# Fitting a minibinder to ribonuclease VapC

How does a small helical protein cover a greasy patch that has charged side chains all around it? Burying hydrocarbon is favorable, but a carboxylate pulled away from water needs compensation. That was the problem posed by this site on the ribonuclease VapC from a Candidatus Woesearchaeota archaeon.

The target sequence, possibly one domain of the protein: MAVLDSSFVIDVLRNYKPALELLEQIERHETIFVTAITIMELWEGALKDKMPEHEKKVVEDFLGATNILNFDMRAAKRTAEINHELSRTPIEPEDAMIAGITFVQGETLVTRDQDFAMIPGLKVLKY

The starting 66-residue minibinder: SEIIEEIRRKLEALLSELKAAGVPDEERRKKLEEAASGVYSELKRAGASLSILFSLIALRRPIIRQ

Folding the sequences together gives this model.
């Protein structure tokens, strides 16, 4: 299974070709997941958009096509451990939560953000 | 890819027709949204791949905003 981070999803929805090509490759062999944290970020972006009703529809269509991983107790504990391990070089709270969810599922995170590589034991596919 | 380009051409043709007819921006965007949503729903029901569905979502955003 492959978990898409928020930046990858945003790139796909902006028609960024390298992200779309990677998604096509991954999808041939992997089930695609997004986290509830990415949903929160996309919906917040839609609410702030100049055309919010259009952007809400974009987000809803995206969500209807994907599989969603929730932020549960195991993910919350792992997120806290990640934040503790990275206290000298902290990452954004939302990124730590995404990493925590991905880690407890034992899956690969698809991202362009080098900061995720600092998390021990997290499988990362960079693009 | 070929199906995405065909859909792009159809949506862009609709955009051009509505602009040439002087359709107000809000009504034009609503008509484009309805057309794009119809194609999306058909492809999703037909079991289209995730990359196709996401490409269609990405494709329609800039067209509707025009």

In each round, a script edited the current lead, and the variant was compared with that lead. All structures and effects on binding described here came from computation, and none was measured in an experiment.

## Round 1: P62Q

Pro62, in the binder's third helix, had no steady target contact. Changing it to glutamine was predicted to strengthen binding, and the variant became the current lead. Gln62 only grazed target Asn15, so the gain may have come from removing proline, which disrupts a helix's backbone hydrogen bonding.

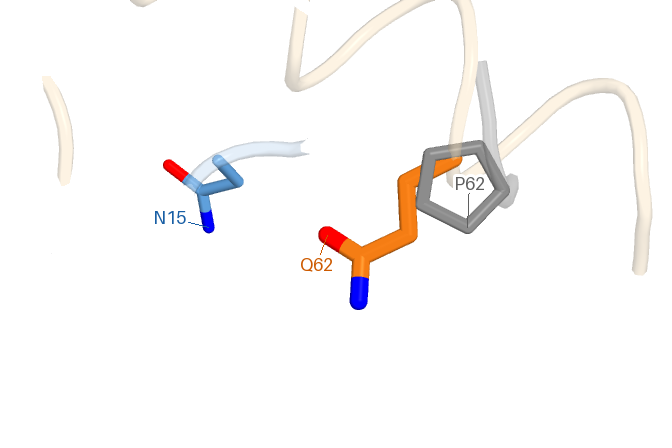
P62Q near target Asn15, with the old side chain gray, the new one orange and the target blue. In every panel, a dashed line is a polar contact in that particular model; the description keeps to bonds found in a majority of the models.

## Round 2: R65F

Binder Arg65, near the end of the third helix, formed salt bridges with target Asp49 and Glu55 and leaned on Met51. With phenylalanine there, the modelled interaction got much weaker, and the edit was dropped. The ring touched target Met51 and His54, but that packing apparently could not replace two charge pairs.

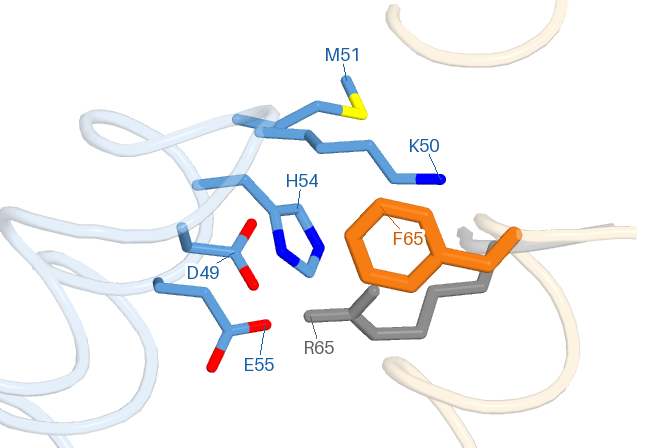
R65F beside target Asp49, Met51, His54 and Glu55.

## Round 3: Y40W and A58L

In the binder's second helix, Tyr40 lay against target Asp61 and hydrogen-bonded to its backbone. In the third, Ala58 touched target Leu13 and Asn15. Enlarging both was predicted to destabilize the complex greatly, so neither edit stayed. Leu58 kept the same neighbors, while Trp40 reached target Ala65 but lost the hydrogen bond. Crowding at either position could have contributed.

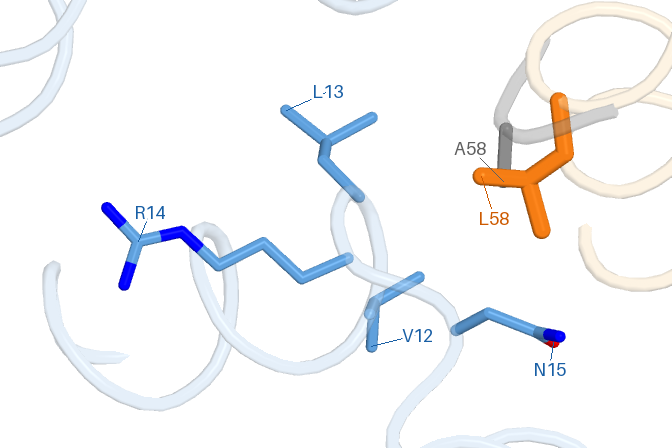
A58L beside target Leu13 and Asn15.

## Round 4: L50S

Early in the third helix, binder Leu50 nestled against target Ile32 and Ala65. Serine left predicted binding about the same and was not adopted. It preserved a backbone hydrogen bond to target Glu27 and added a bond to the backbone of Ala65, perhaps offsetting the lost packing.

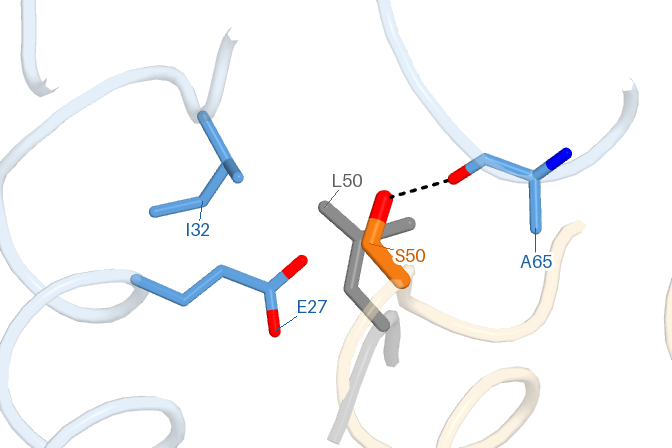
L50S among target Glu27, Ile32 and Ala65.

## Round 5: R29K

Arg29, in the binder's second helix, rested on target Met51. Lysine made little difference to the modelled interface, and the current lead stood. Lys29 scarcely reached the methionine, suggesting that this contact mattered little.

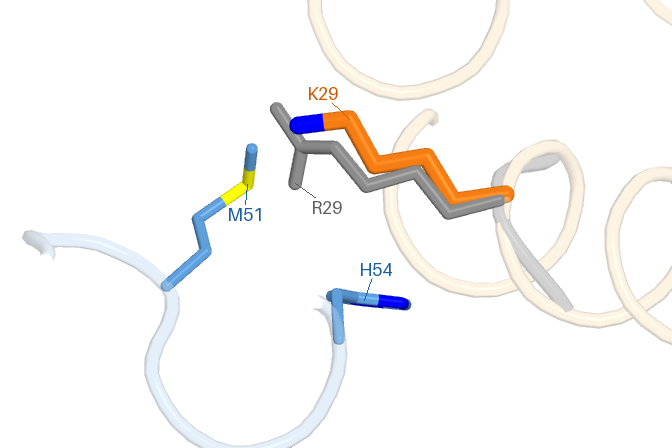
R29K near target Met51 and His54.

## Round 6: R60H

From the third helix, binder Arg60 made a salt bridge with target Asp61. Histidine was predicted to weaken binding and was discarded. Shorter and mostly neutral, it found no steady partner, which pointed to the missing bridge as the cause.

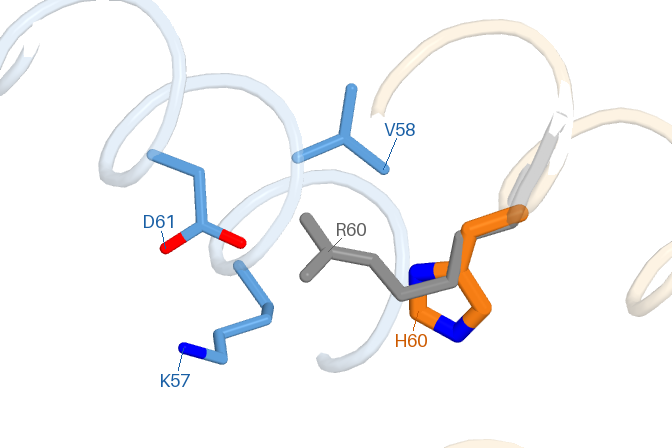
R60H near target Lys57, Val58 and Asp61.

## Round 7: R61F and Q62K

Binder Arg61, also in the third helix, paired with target Glu55 and lay against Val58, close to the like-charged Arg14. Binder Gln62 brushed target Asn15. With both replaced, the modelled interface deteriorated sharply, and the pair was rejected. Phe61 touched target Glu55 without a salt bridge, and Lys62 made no lasting contact. The lost bridge was a plausible cause, though neither edit was tested alone.

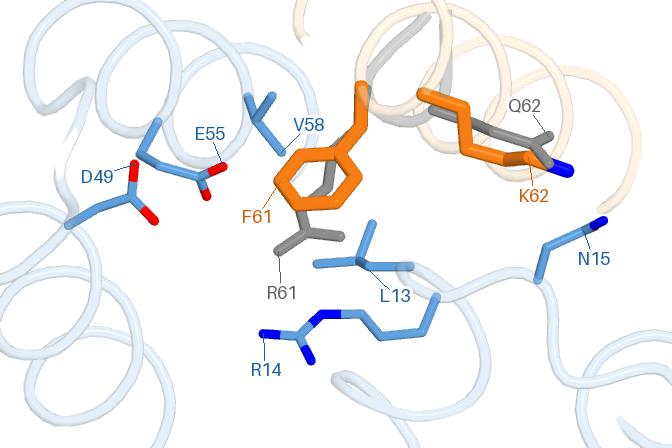
R61F and Q62K near target Arg14, Asn15, Glu55 and Val58.

## Round 8: R65V

Valine replaced binder Arg65, the partner of target Asp49, Glu55 and Met51. The modelled interaction got weaker, so arginine stayed. Val65 had no steady target contact, probably lacking both the reach and the charge to engage the acids.

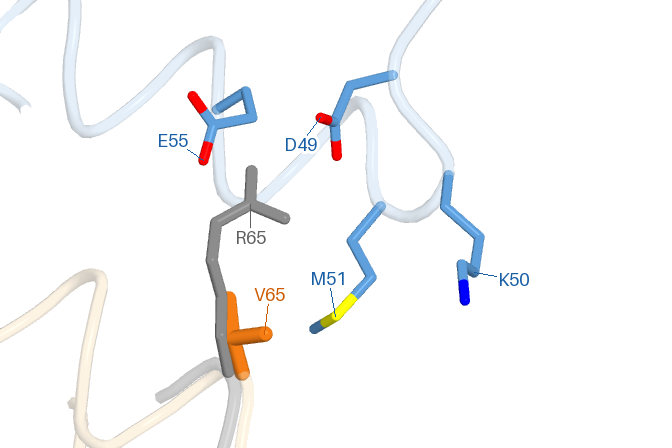
R65V near target Asp49, Met51 and Glu55.

## Round 9: R65Y

Next, tyrosine took the place of binder Arg65 beside the same two acids. This was predicted to destabilize the complex and was not kept. Tyr65 hydrogen-bonded to target Asp49 and Glu55 and packed against Lys50 and Met51. Even with both acids engaged, a neutral hydroxyl seemed a poor substitute for arginine's charged tip.

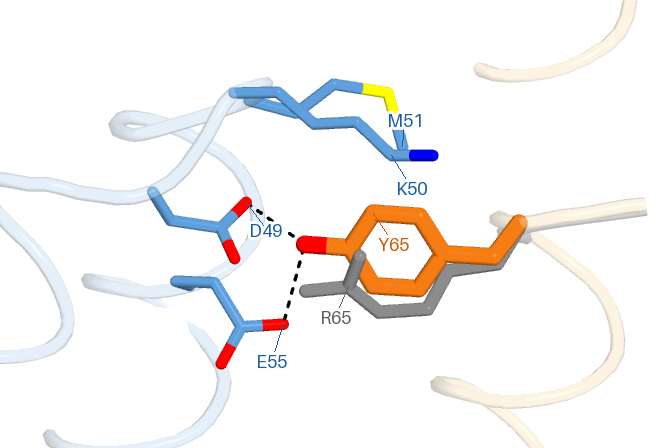
R65Y beside target Asp49, Lys50, Met51 and Glu55.

## Round 10: K44E

Lys44, in the binder's second helix, hydrogen-bonded to the backbone of target Gly64. Reversing its charge weakened the modelled interaction, and lysine was retained. Glu44 made no steady contact, likely because a carboxylate cannot donate a hydrogen bond to a backbone carbonyl.

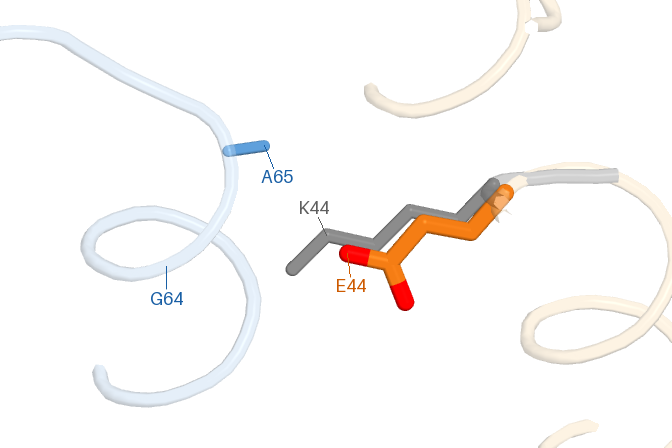
K44E near target Gly64 and Ala65.

## Round 11: I57Y

Midway along the third helix, binder Ile57 sat among target Leu13, Val58, Asp61 and Phe62. Tyrosine was predicted to weaken binding severely and was set aside. It kept only Leu13 and Val58 of those partners, and binder Ala58 and Arg61 also lost packing. The long, polar-tipped ring probably fitted this hydrophobic patch badly.

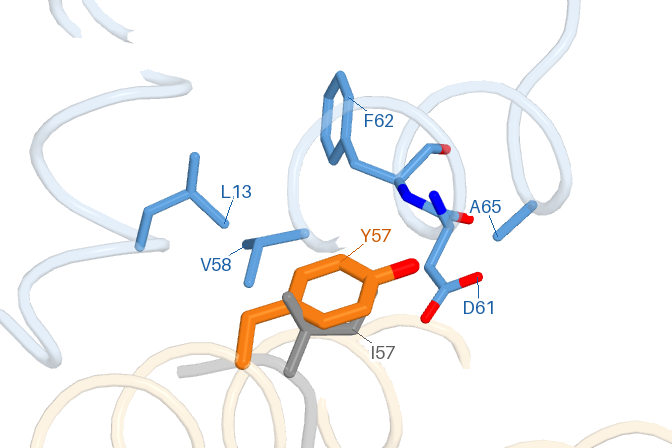
I57Y among target Leu13, Val58, Asp61 and Phe62.

## Round 12: Y40E

Binder Tyr40, which touched target Asp61 and bonded to its backbone, became glutamate. The modelled interface improved, giving a new current lead. Local contacts did not explain this, since Glu40 put one negative charge near another. Elsewhere, binder Glu26 and Glu33 gained hydrogen bonds to target His54, and binder Arg29 settled against it, so the second helix may have shifted favorably.

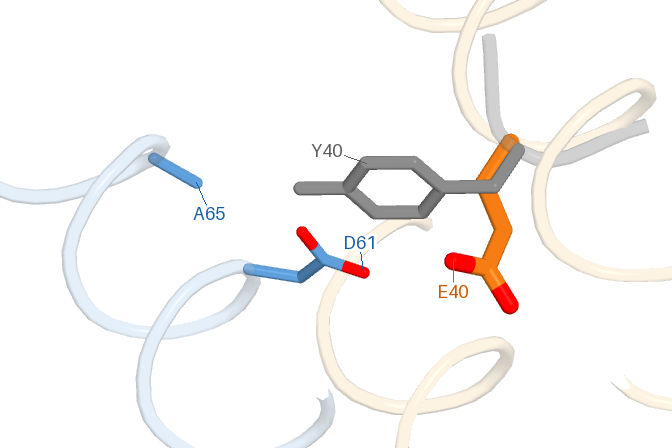
Y40E beside target Asp61 and Ala65.

## Round 13: R65F

In the updated lead, binder Arg65 still bridged target Asp49 and Glu55 when phenylalanine was tried again. Predicted binding became far weaker, and arginine remained. Phe65 lay against target Met51, His54 and Glu55, but once more packing seemed unable to make up for charge.

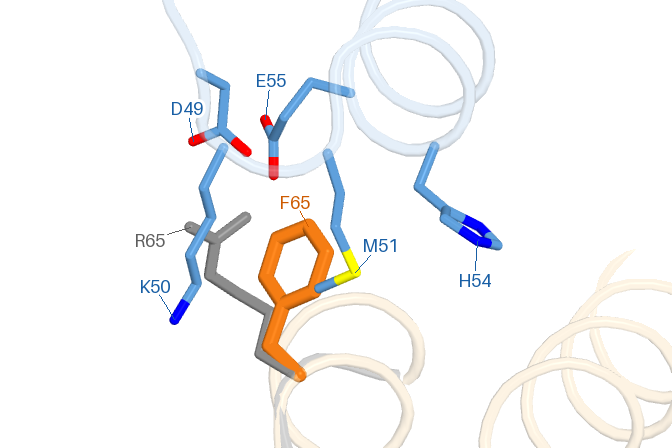
R65F among target Asp49, Met51, His54 and Glu55.

## Round 14: A36G and F54A

Binder Ala36, in the second helix, had no steady target contact, whereas Phe54, in the third, touched target Val12, Leu23, Phe62, Ala65 and Thr66. Shrinking both was predicted to stabilize the complex, and both edits entered the current lead.

Gly36 made no contact, and Ala54 touched only target Phe62. However, binder Leu50 gained target Leu23, binder Ile57 recovered a contact with target Phe62 lost in round 12, and binder Gln62 hydrogen-bonded to target Asn15. Less bulk may have let the helix seat better, though the two edits' effects could not be separated.

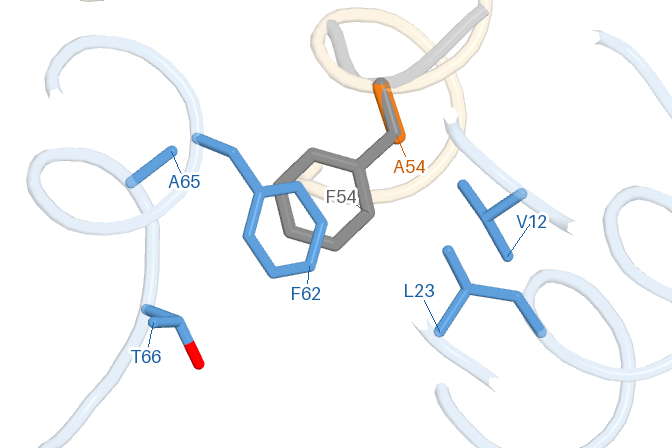
F54A among target Val12, Leu23, Phe62, Ala65 and Thr66.

## Round 15: A54L and R61E

Binder Ala54 touched target Phe62, while binder Arg61 paired with target Glu55. After both edits, the modelled interaction was much weaker, and neither was kept. Leu54 added target Val12, but neighboring binder residues lost packing. Glu61 hydrogen-bonded to target His54 yet faced the negative Glu55. Repulsion, renewed bulk or both could have been responsible.

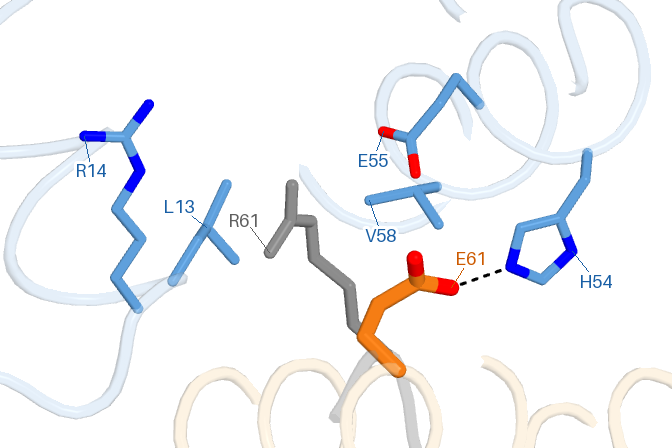
R61E near target His54, Glu55 and Val58.

## Round 16: E40L and R60H

Binder Glu40 sat near target Asp61, with which binder Arg60 formed a salt bridge. Replacing the two made the modelled interface deteriorate, so the current lead held. Leu40 packed against that aspartate, and binder Lys44 switched to pairing with it, but His60 had no steady partner. Round 6 suggested that the histidine accounted for at least some of the loss.

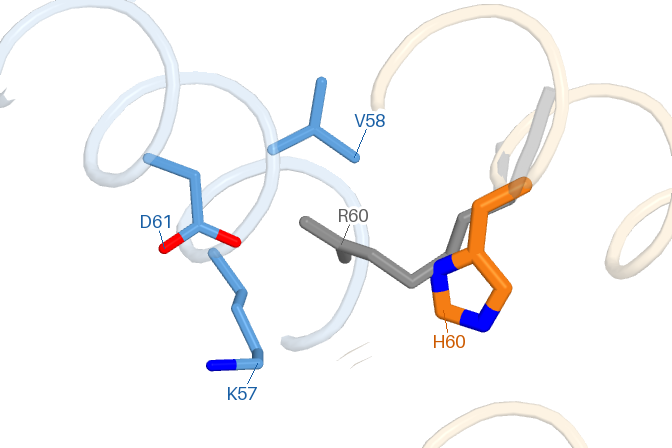
R60H beside target Lys57, Val58 and Asp61.

## Round 17: E33Q and K44N

In the second helix, binder Glu33 hydrogen-bonded to target His54 and touched Lys57, while binder Lys44 bonded to target Gly64. Two neutral amides left predicted binding essentially unchanged and were not carried forward. Gln33 bonded to both the side chain and backbone of target His54, and binder Ser37 gained a bond to target Asp61. These perhaps compensated for Asn44 only skimming the target.

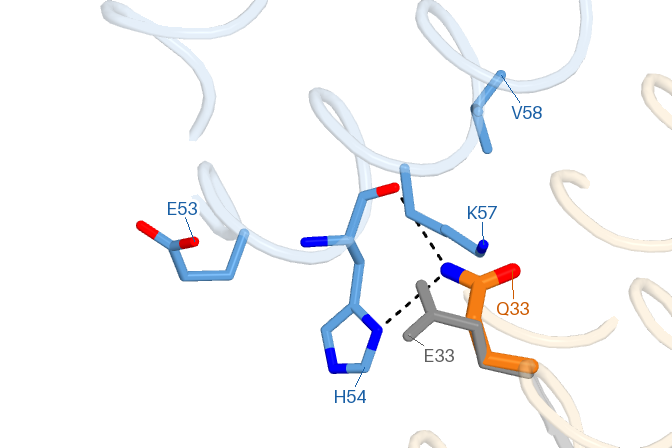
E33Q near target His54 and Lys57.

## Round 18: R29Y and R65V

Binder Arg29 lay on target Met51 and His54, and binder Arg65 held its two salt bridges. Exchanging both was predicted to weaken binding, and the variant was dropped. Tyr29 kept the same partners, while Val65 lost all steady contact, making it the likelier cause in light of round 8.

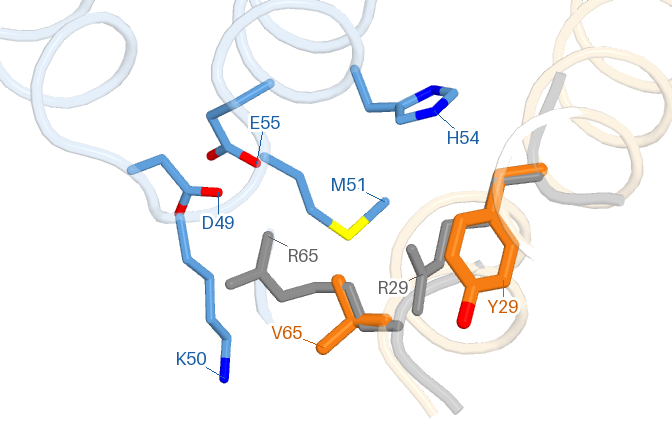
R29Y and R65V near target Asp49, Met51, His54 and Glu55.

## Round 19: A58D and R65K

Binder Ala58, against target Leu13 and Asn15, became aspartate, and the doubly bridged binder Arg65 became lysine. The modelled interface deteriorated greatly, and both edits were rejected. Asp58 touched only target Leu13, and Lys65 hardly reached target Glu55. Placing a charge against leucine may have been costly, as may losing arginine's broad, forked tip.

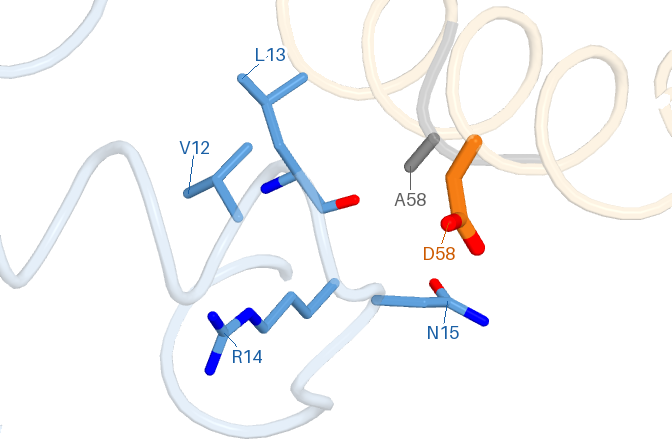
A58D beside target Leu13 and Asn15.

## The final design

The best design emerged from round 14 and carried A36G, Y40E, F54A and P62Q. It was predicted to bind far more strongly than the starting design, with a confidently modelled interface.

Its sequence: SEIIEEIRRKLEALLSELKAAGVPDEERRKKLEEAGSGVESELKRAGASLSILASLIALRRQIIRQ

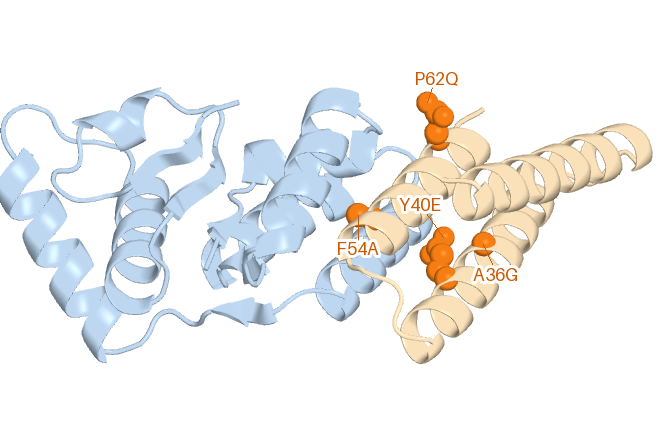
The final complex, with the target pale blue, the binder pale orange and the changed side chains as orange spheres.

## What this target wants

The predictions favored a third helix with a compact hydrophobic face and arginines aimed at the target's acids. Binder Leu50, Ala54, Ile57 and Ala58 covered the patch around target Leu13, Leu23, Val58 and Phe62, although position 50 tolerated serine. Binder Arg60 paired with target Asp61, binder Arg61 with target Glu55, and binder Arg65 with target Asp49 and Glu55. The case for arginine was clearest at 65, followed by 60.

Hydrogen bonds lined the edges, linking binder Glu33, Lys44, Ser51 and Gln62 to target His54, Gly64, Glu27 and Asn15, respectively. In the binder, the models preferred glutamine to proline at 62 and, for less obvious reasons, glutamate to tyrosine at 40.

The predictions argued against neutral replacements for the bridging arginines, an acid at binder position 44 and tyrosine at 57. Larger residues at 54 and 58 also looked unfavorable, though only in paired edits. Overall, they favored modest side chains against the greasy patch and long, positive ones reaching the acids.